# Substitutions in a nanobody against a DUF2089 domain-containing protein

The target is a DUF2089 domain-containing protein from Planctomycetota.

Target sequence: MAEKREPVTTCPVCGGSLTVRALSCEACESELRGRFTFPRLARLPRELQDVVEVFLRCRGNIKEVERELGISYPTVSKKLDAINLLLLSMGSKDAAKVQILRQLEAGELTVSEAVQMLRRSFTEGR

Starting nanobody, numbered sequentially along the chain: EVQLVESGGGVVQPGGSLRLSCVASRIDLRYFETAWYRQTPGNQRDWLATIGYEDLTYYADSVKGRFTVSRDNAKNTVYLQMNSLRPEDTALYYCRDQNLGYWGQGTLVTVSS

Computed backbone of the complex, before any changes:
């Protein structure tokens, strides 16, 4: 019996988003066919998903996050930046997202600035 | 600035080996998928190999068994070890971040007698 593994969610060949075409039930062996996507948070690496859970448990209290994870504030900040940057990279890319990513690549924005602009883009677009 | 820089290209005889490096600034490659591609004049960039989260690796059939991708998290560097090189491996080699879509500038590999 094969071990279950978390799926890869980004195509290793082209970097595109992967979809699921079939799900099976282990109890009754039914199969559901369709075109399913992964929720955005599920596309984070497991280590970063754990950080999100700790952050929520601590209700955003950085001192408590530091204590729970046993790491420094700069390290917490780097992990949060990685989470937000990965979330920025997900989903359909409108012109605003593309421009933010281009500015980040060119050194015109910091990761923190890019994340702030992502937040404004969500507010304006949805 | 988020930047990827390739190095390690050069001239090598058929059957030889080279190791390419891709070093990143301002992103932690541990959490991202990094891929290698190559390009010959007049052609599209061909995908070769990818290393992703938890060091999962993937290879194109054309290089499987000859090329190995790996990562050193302490140096924020991804490597491509190329063995048993053939003249058809001559190309400009690029690394790419698959999540953000950022490309390096490329490093030239020439395999000739």
């Amino acid at each position: 019996m094969a071990e279950k593994r978390e799926p890869v969610t980004t195509c290793p060949v082209c970097g595109g988003s992967l979809t699921v075409r079939a799900l099976s039930c282990e109890a009754c062996e039914s199969e559901l066919r369709g075109r399913f996507t992964f929720p955005r948070l599920a596309r984070l690496p497991r280590e970063l998903q754990d950080v999100v859970e700790v952050f929520l448990r601590c209700r955003g209290n950085i001192k408590e996050v530091e204590r729970e994870l046993g790491i420094s504030y700069p390290t917490v900040s780097k992990k949060l930046d990685a989470i937000n940057l990965l979330l920025l990279s997900m989903g359909s890319k409108d012109a605003a997202k593309v421009q933010i990513l281009r500015q980040l690549e060119a050194g015109e924005l910091t990761v923190s600035e890019a994340v702030q602009m992502l937040r404004r883009s969500f507010t304006e677009g949805r | 600035e988020v930047q990827l820089v390739e190095s390690g290209g050069g001239v090598v005889q058929p059957g030889g080996s080279l190791r390419l490096s891709c070093v990143a600034s301002r992103i932690d490659l541990r959490y991202f998928e990094t891929a290698w591609y190559r390009q010959t004049p007049g052609n599209q960039r061909d995908w070769l190999a990818t290393i992703g989260y938890e060091d999962l690796t993937y290879y194109a059939d054309s290089v499987k068994g000859r090329f190995t991708v790996s990562r050193d998290n302490a140096k924020n560097t991804v490597y491509l070890q190329m063995n048993s090189l053939r003249p058809e491996d001559t190309a400009l080699y690029y690394c790419r971040d698959q999540n953000l879509g950022y490309w390096g500038q490329g490093t030239l590999v020439t395999v000739s007698s």

All structures and outcomes here are computed predictions, untested by experiment.

## Trial 1: Tyr31Arg

With Tyr31Arg, predicted binding deteriorates sharply versus the starting design, which remains the current lead. In the binder's CDR1, Tyr31 hydrogen-bonds to target Glu47 and Lys79 and rests against Glu47 and Leu48. The arginine variant cannot be placed reliably on the target. Losing the ring and bringing a positive charge near Lys79 may both contribute.

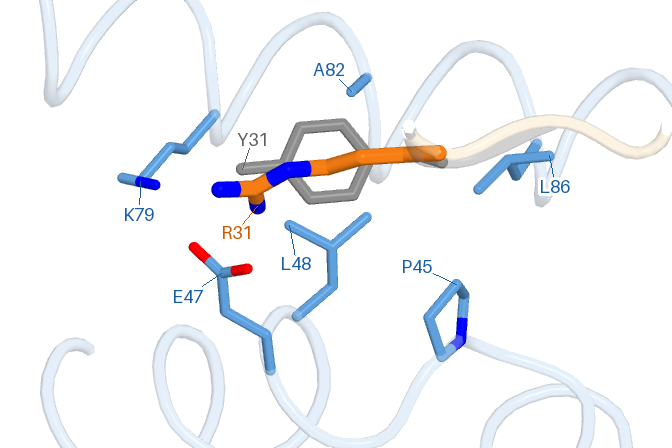
Tyr31Arg overlaid on the earlier pose, with the old side chain gray, the new one orange and target residues, including Glu47, Leu48 and Lys79, blue. In every panel, a dashed line is a polar contact in that particular model; some don't hold up in repeat predictions, and the text doesn't count them.

## Trial 2: Leu100Tyr

Against the target, the Leu100Tyr variant is predicted to perform far worse than the current lead. Leu100, in CDR3, lies against Leu85 on a target helix. With tyrosine, no dependable binding arrangement emerges, suggesting that a larger, polar-tipped side chain suits this nonpolar spot poorly.

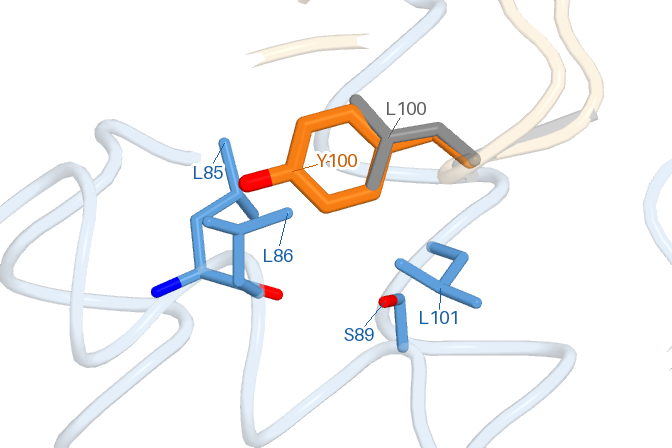
Leu100Tyr overlaid on the earlier pose, with target Leu85, Leu86, Ser89 and Leu101.

## Trial 3: Glu33Met

Glu33Met yields a binder predicted to be tighter, and becomes the current lead. In CDR1, Glu33 touches target Thr10. Methionine keeps that contact and also reaches Pro12 in the same loop, although binder Phe32 loses contact with target Leu85. An uncharged, flexible chain plausibly makes a better partner for the nonpolar proline ring.

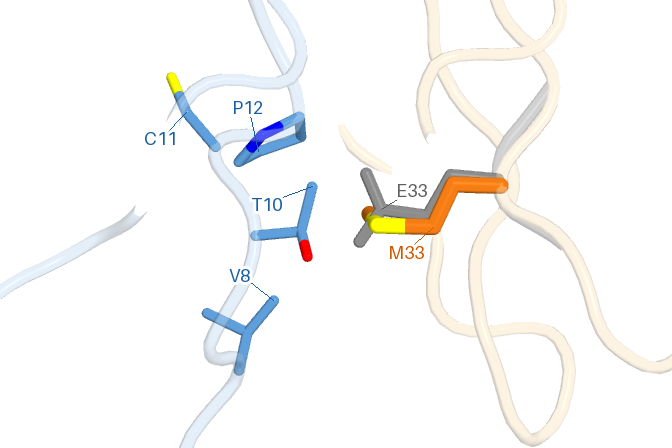
Glu33Met beside target Val8, Thr10, Cys11 and Pro12.

## Trial 4: Tyr102Val

The computed verdict on Tyr102Val is essentially unchanged binding, so tyrosine stays. Tyr102, in CDR3, hydrogen-bonds to the backbone of target Leu101 and lies against Leu101 and Glu105, whereas valine only grazes Glu105. Meanwhile, binder Tyr31 gains contact with target Ala82, and binder Phe32 with target Leu85, which may offset the loss.

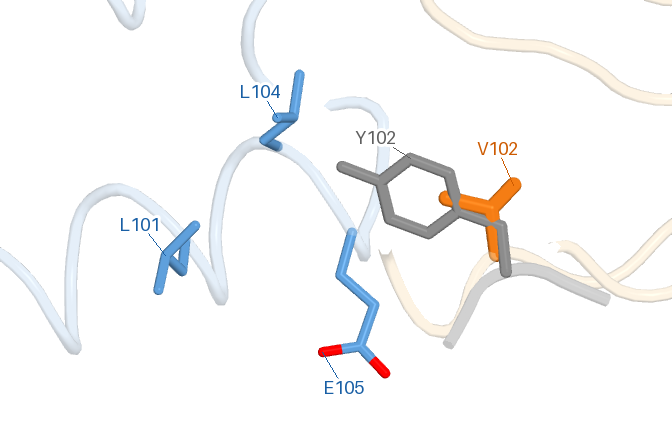
Tyr102Val with target Leu101, Leu104 and Glu105.

## Trial 5: Thr50Arg

Variant Thr50Arg, modelled against the target, shows a large loss in affinity and is discarded. Thr50, in CDR2, sits against target Pro12 and hydrogen-bonds to its backbone. The variant's placement is uncertain; arginine is probably too long for a position so close to the target loop.

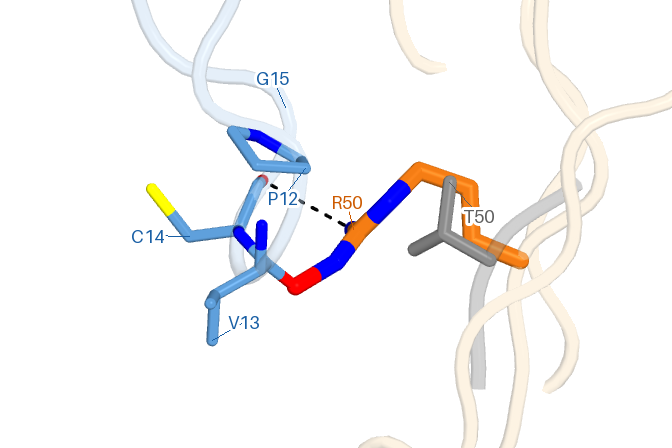
Thr50Arg with target Pro12, Val13, Cys14 and Gly15.

## Trial 6: Glu54His

With Glu54His, predicted binding holds about steady, and the current lead is kept. Glu54, in CDR2, only brushes target Arg46, and histidine makes no lasting contact. The position appears peripheral, with the opposite charges of glutamate and arginine contributing little.

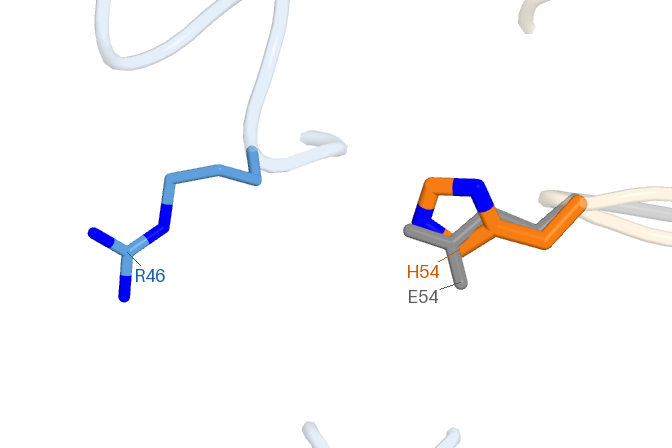
Glu54His with target Arg46.

## Trial 7: Leu100Pro

The Leu100Pro variant is expected to perform far worse than the current lead. Where leucine meets target Leu85, proline leaves the nanobody without a well-defined position on the target. Its ring has less reach and restricts the backbone, so it may both withdraw nonpolar contact and distort CDR3.

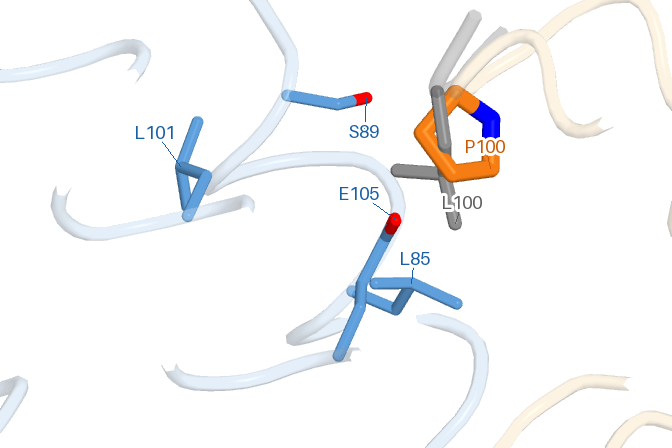
Leu100Pro with target Leu85, Ser89, Leu101 and Glu105.

## Trial 8: Phe32Lys

Phe32Lys, applied to the current lead, yields a much looser binder in the prediction and is dropped. Phe32, in CDR1, rests on Leu86 of a target helix. No reliable complex is found with lysine, likely because a charged group is a poor replacement for a broad ring on this hydrophobic surface.

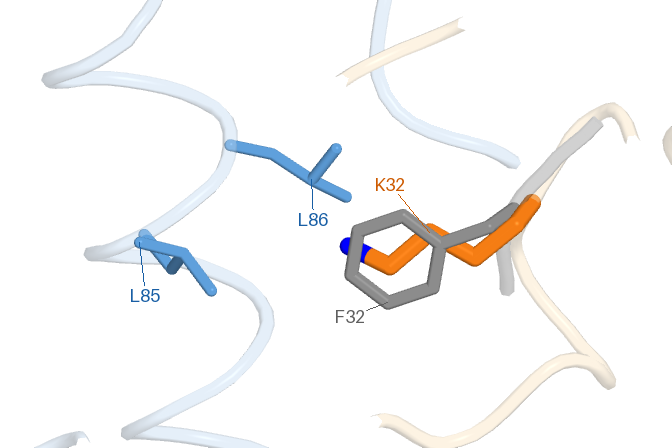
Phe32Lys overlaid on the earlier pose, with target Leu85 and Leu86.

## Trial 9: Gln98Thr

The verdict on Gln98Thr is reduced predicted binding, so glutamine stays. From CDR3, Gln98 hydrogen-bonds to the backbone of target Pro12 and Val13 and lies against Gly15. Threonine retains only a faint contact with Gly15. Although also polar, it seems too short to reach the loop's backbone.

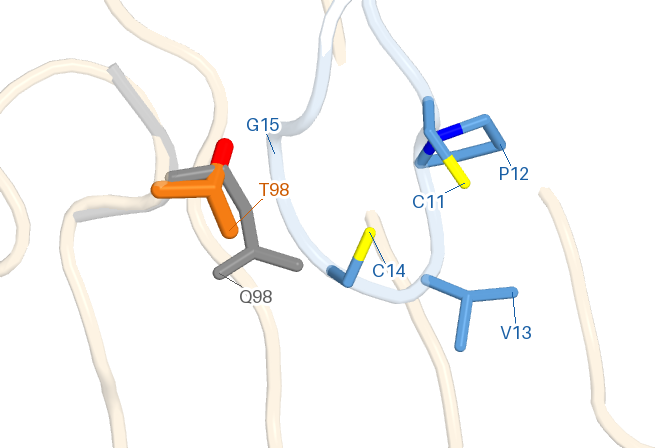
Gln98Thr with the target loop from Cys11 to Gly15.

## Trial 10: Met33Arg

Variant Met33Arg shows a computed loss in affinity against the current lead, which keeps methionine. Arginine still touches target Thr10 and adds a hydrogen bond to it, but gives up Pro12. Elsewhere, binder Tyr53 gains contact with target Leu44. Both glutamate and arginine miss Pro12 and trail methionine, suggesting that nonpolar contact there is worth more than the added hydrogen bond.

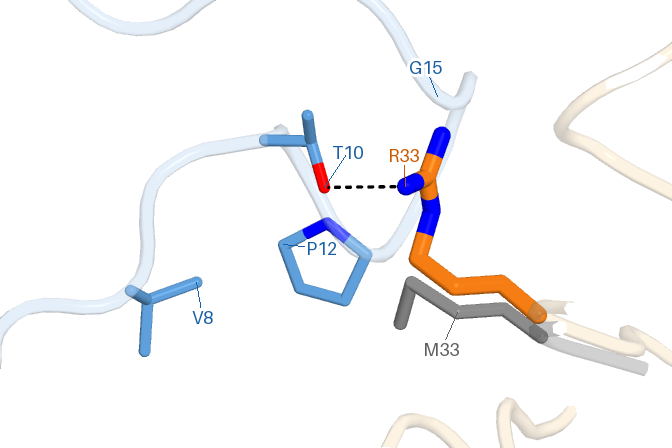
Met33Arg with target Val8, Thr10, Pro12 and Gly15.

## Trial 11: Thr50Ser

With Thr50Ser, predicted binding improves, and the current lead now carries both Met33 and Ser50. Like threonine, serine touches target Pro12 and hydrogen-bonds to its backbone, so the local contacts do not explain the gain. Binder Phe32 does regain target Leu85. Removing a methyl group while keeping the hydroxyl may let the surfaces settle together more comfortably.

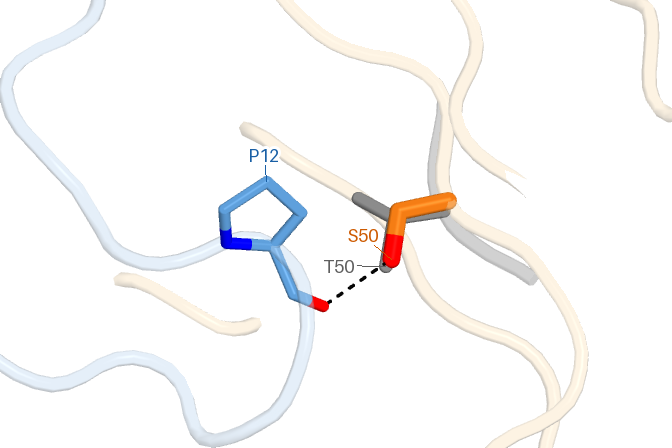
Thr50Ser beside target Pro12.

## Trial 12: Asn99Phe

Against the target, the Asn99Phe variant is predicted to perform worse than the current lead. Asn99, in CDR3, contacts target Leu86. Phenylalanine keeps this and adds target Met90, while binder Tyr102 picks up target Leu104. However, binder Phe32 loses target Leu85, so the bulky ring may gain its contacts at a neighbour's expense.

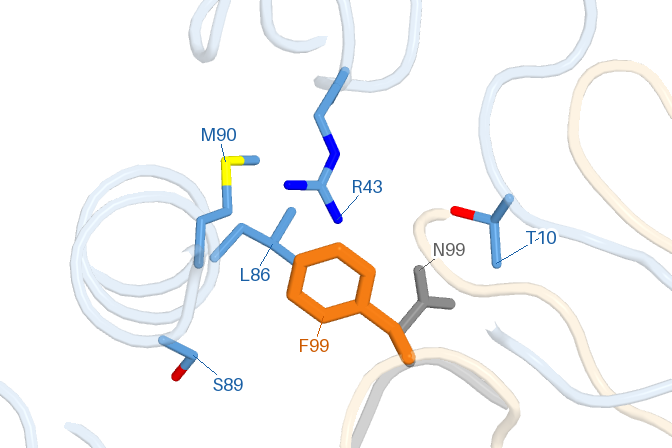
Asn99Phe with target residues including Leu86, Ser89 and Met90.

## Trial 13: Leu100Phe

Leu100Phe yields a binder expected to be looser, and is not carried forward. In the current lead, Leu100 only skims target Leu85, Ser89, Lys93 and Leu101. Phenylalanine sits more firmly on Leu85 and Ser89, but binder Tyr31 loses target Pro45, and binder Tyr102 loses its hydrogen bond to the target Leu101 backbone. The extra bulk may shift the wider interface.

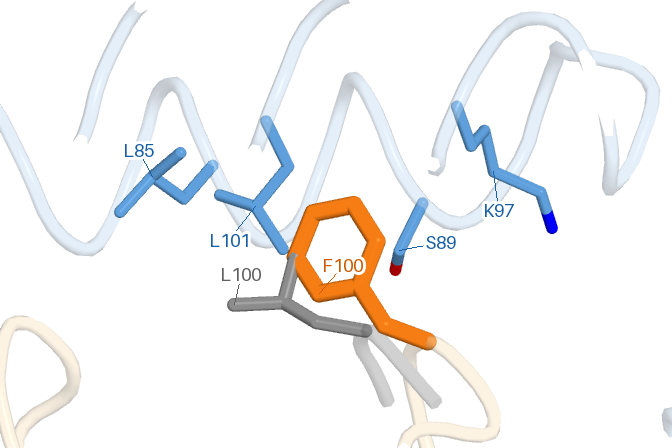
Leu100Phe with target Leu85, Ser89, Lys97 and Leu101.

## Trial 14: Asn99Ile

The modelled verdict on Asn99Ile is reduced binding, so asparagine stays. Isoleucine preserves the contact with target Leu86 and adds Thr10, yet binder Phe32 again parts from target Leu85. Both hydrophobic replacements share this loss, which suggests that the compact, polar asparagine better accommodates the packing around it.

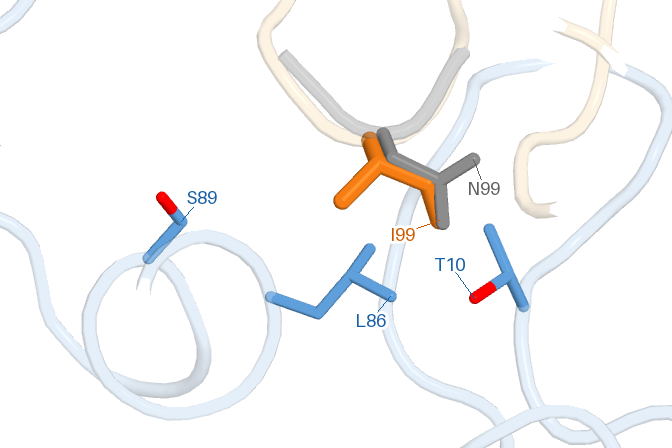
Asn99Ile with target Thr10, Leu86 and Ser89.

## Trial 15: Tyr31Val

Variant Tyr31Val shows a large loss in predicted affinity and is set aside. In the current lead, Tyr31 lies against target Pro45, Glu47, Leu48 and Ala82 and hydrogen-bonds to Glu47 and Lys79. Valine still touches Pro45, Glu47 and Leu48, but loses Ala82 and the hydrogen bonds. Binder Phe32 and Asn99 also lose target Leu85 and Leu86, respectively. Tyrosine's length and hydroxyl appear to anchor CDR1 across these helical segments.

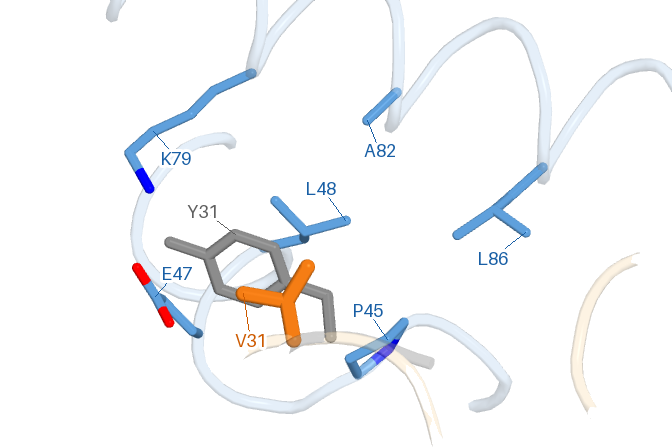
Tyr31Val with target residues including Pro45, Glu47, Leu48, Lys79 and Ala82.

## Trial 16: Tyr31Asp

With Tyr31Asp, computed binding deteriorates greatly versus the current lead. Aspartate keeps contact with target Leu48, but lacks tyrosine's hydrogen bonds and puts a negative charge near target Glu47. Binder Arg30 gains a salt bridge to Glu47 and binder Tyr102 meets target Leu104, while binder Phe32 loses target Leu85. Repulsion may contribute, but positive, neutral and negative replacements all fare badly, pointing to the missing tyrosine as the common cause.

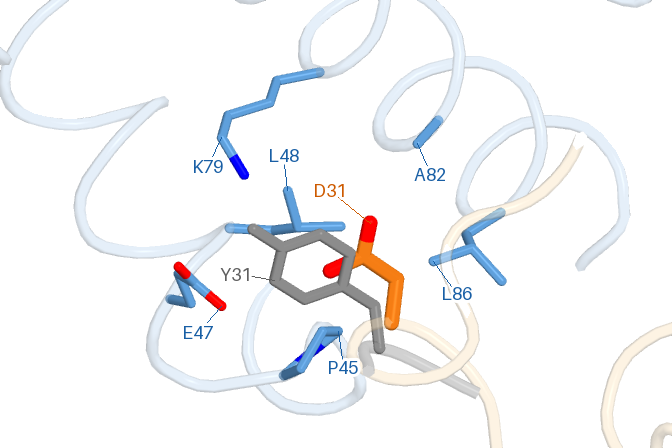
Tyr31Asp with target residues including Glu47, Leu48 and Lys79.

## Trial 17: Leu100Asn

The Leu100Asn variant is predicted to perform far worse than the current lead. In place of leucine's light contacts, asparagine lies against target Leu85 and hydrogen-bonds to Ser89, while binder Tyr31 loses target Pro45. These changes hardly explain so large a drop; partly burying a polar amide beside Leu85 may be costly.

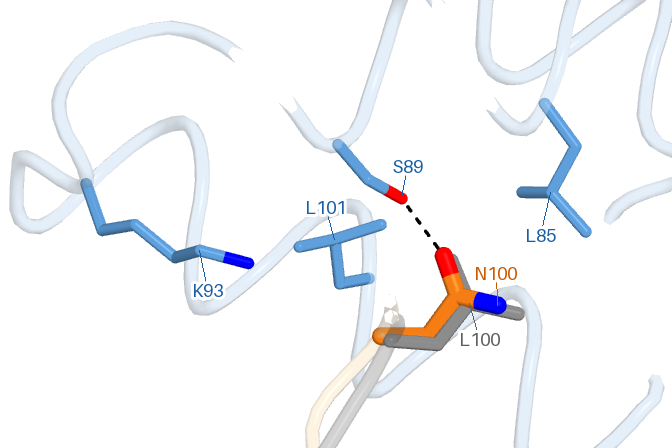
Leu100Asn with target Leu85, Ser89, Lys93 and Leu101.

## Trial 18: Phe32Leu

Phe32Leu, applied to the current lead, yields a looser modelled binder and is not kept. Phe32 spans target Ala82, Leu85 and Leu86, whereas leucine just brushes Leu86. Binder Tyr31 also loses target Pro45. Hydrophobicity alone seems insufficient here without the ring's breadth.

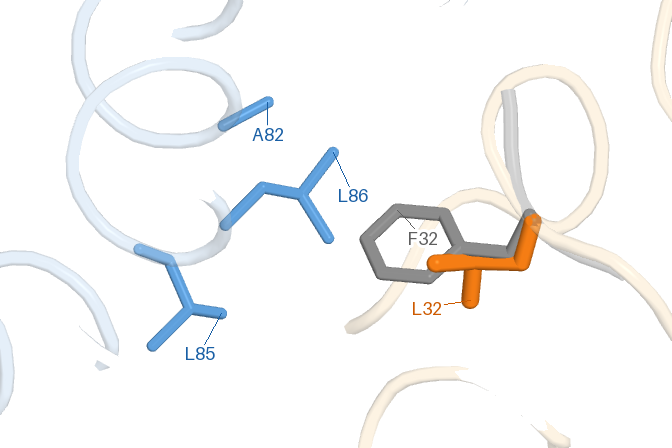
Phe32Leu with target Ala82, Leu85 and Leu86.

## The final design

The best design overall carries Glu33Met and Thr50Ser. It is predicted to bind far better than the starting nanobody, with moderate confidence in the modelled interface.

Final sequence: EVQLVESGGGVVQPGGSLRLSCVASRIDLRYFMTAWYRQTPGNQRDWLASIGYEDLTYYADSVKGRFTVSRDNAKNTVYLQMNSLRPEDTALYYCRDQNLGYWGQGTLVTVSS

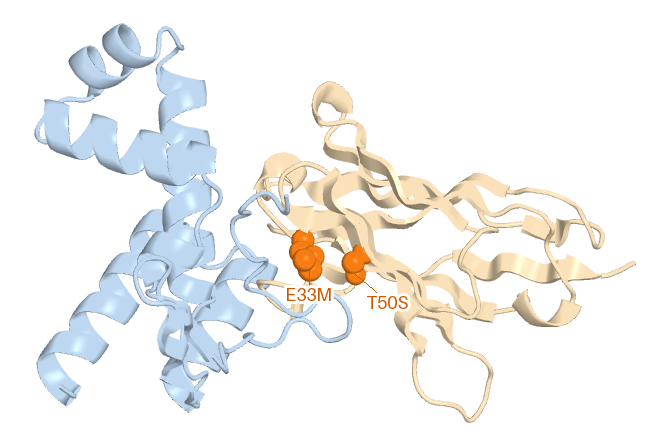
The whole final complex, with the target pale blue, the binder pale orange and the Glu33Met and Thr50Ser side chains as orange spheres.

## What this target wants from a binder

Along the target loop from Thr10 to Gly15, the predictions favor backbone hydrogen bonds combined with nonpolar contact around Pro12. In the binder, this means an uncharged methionine at 33, a small hydroxyl-bearing serine at 50 and the reach of glutamine at 98. Binder Tyr37, Trp47, Tyr58 and Arg96 also meet this loop, though no trial varies them.

On the target helices, the predictions favor binder Tyr31 bridging target Glu47 and Lys79, and the broad ring of binder Phe32 covering target Ala82, Leu85 and Leu86. In CDR3 they prefer compact asparagine at 99 and leucine at 100, which outperforms every replacement tried despite its light contacts. Binder positions 54 and 102 each tolerate the one substitution examined.

The predictions argue against charged residues at binder positions 31 to 33, smaller side chains at 31, 32 or 98, arginine at 50, larger hydrophobic residues at 99, and aromatic, polar or proline residues at 100. An added local contact is no assurance of better predicted binding, especially when contacts elsewhere are lost with it.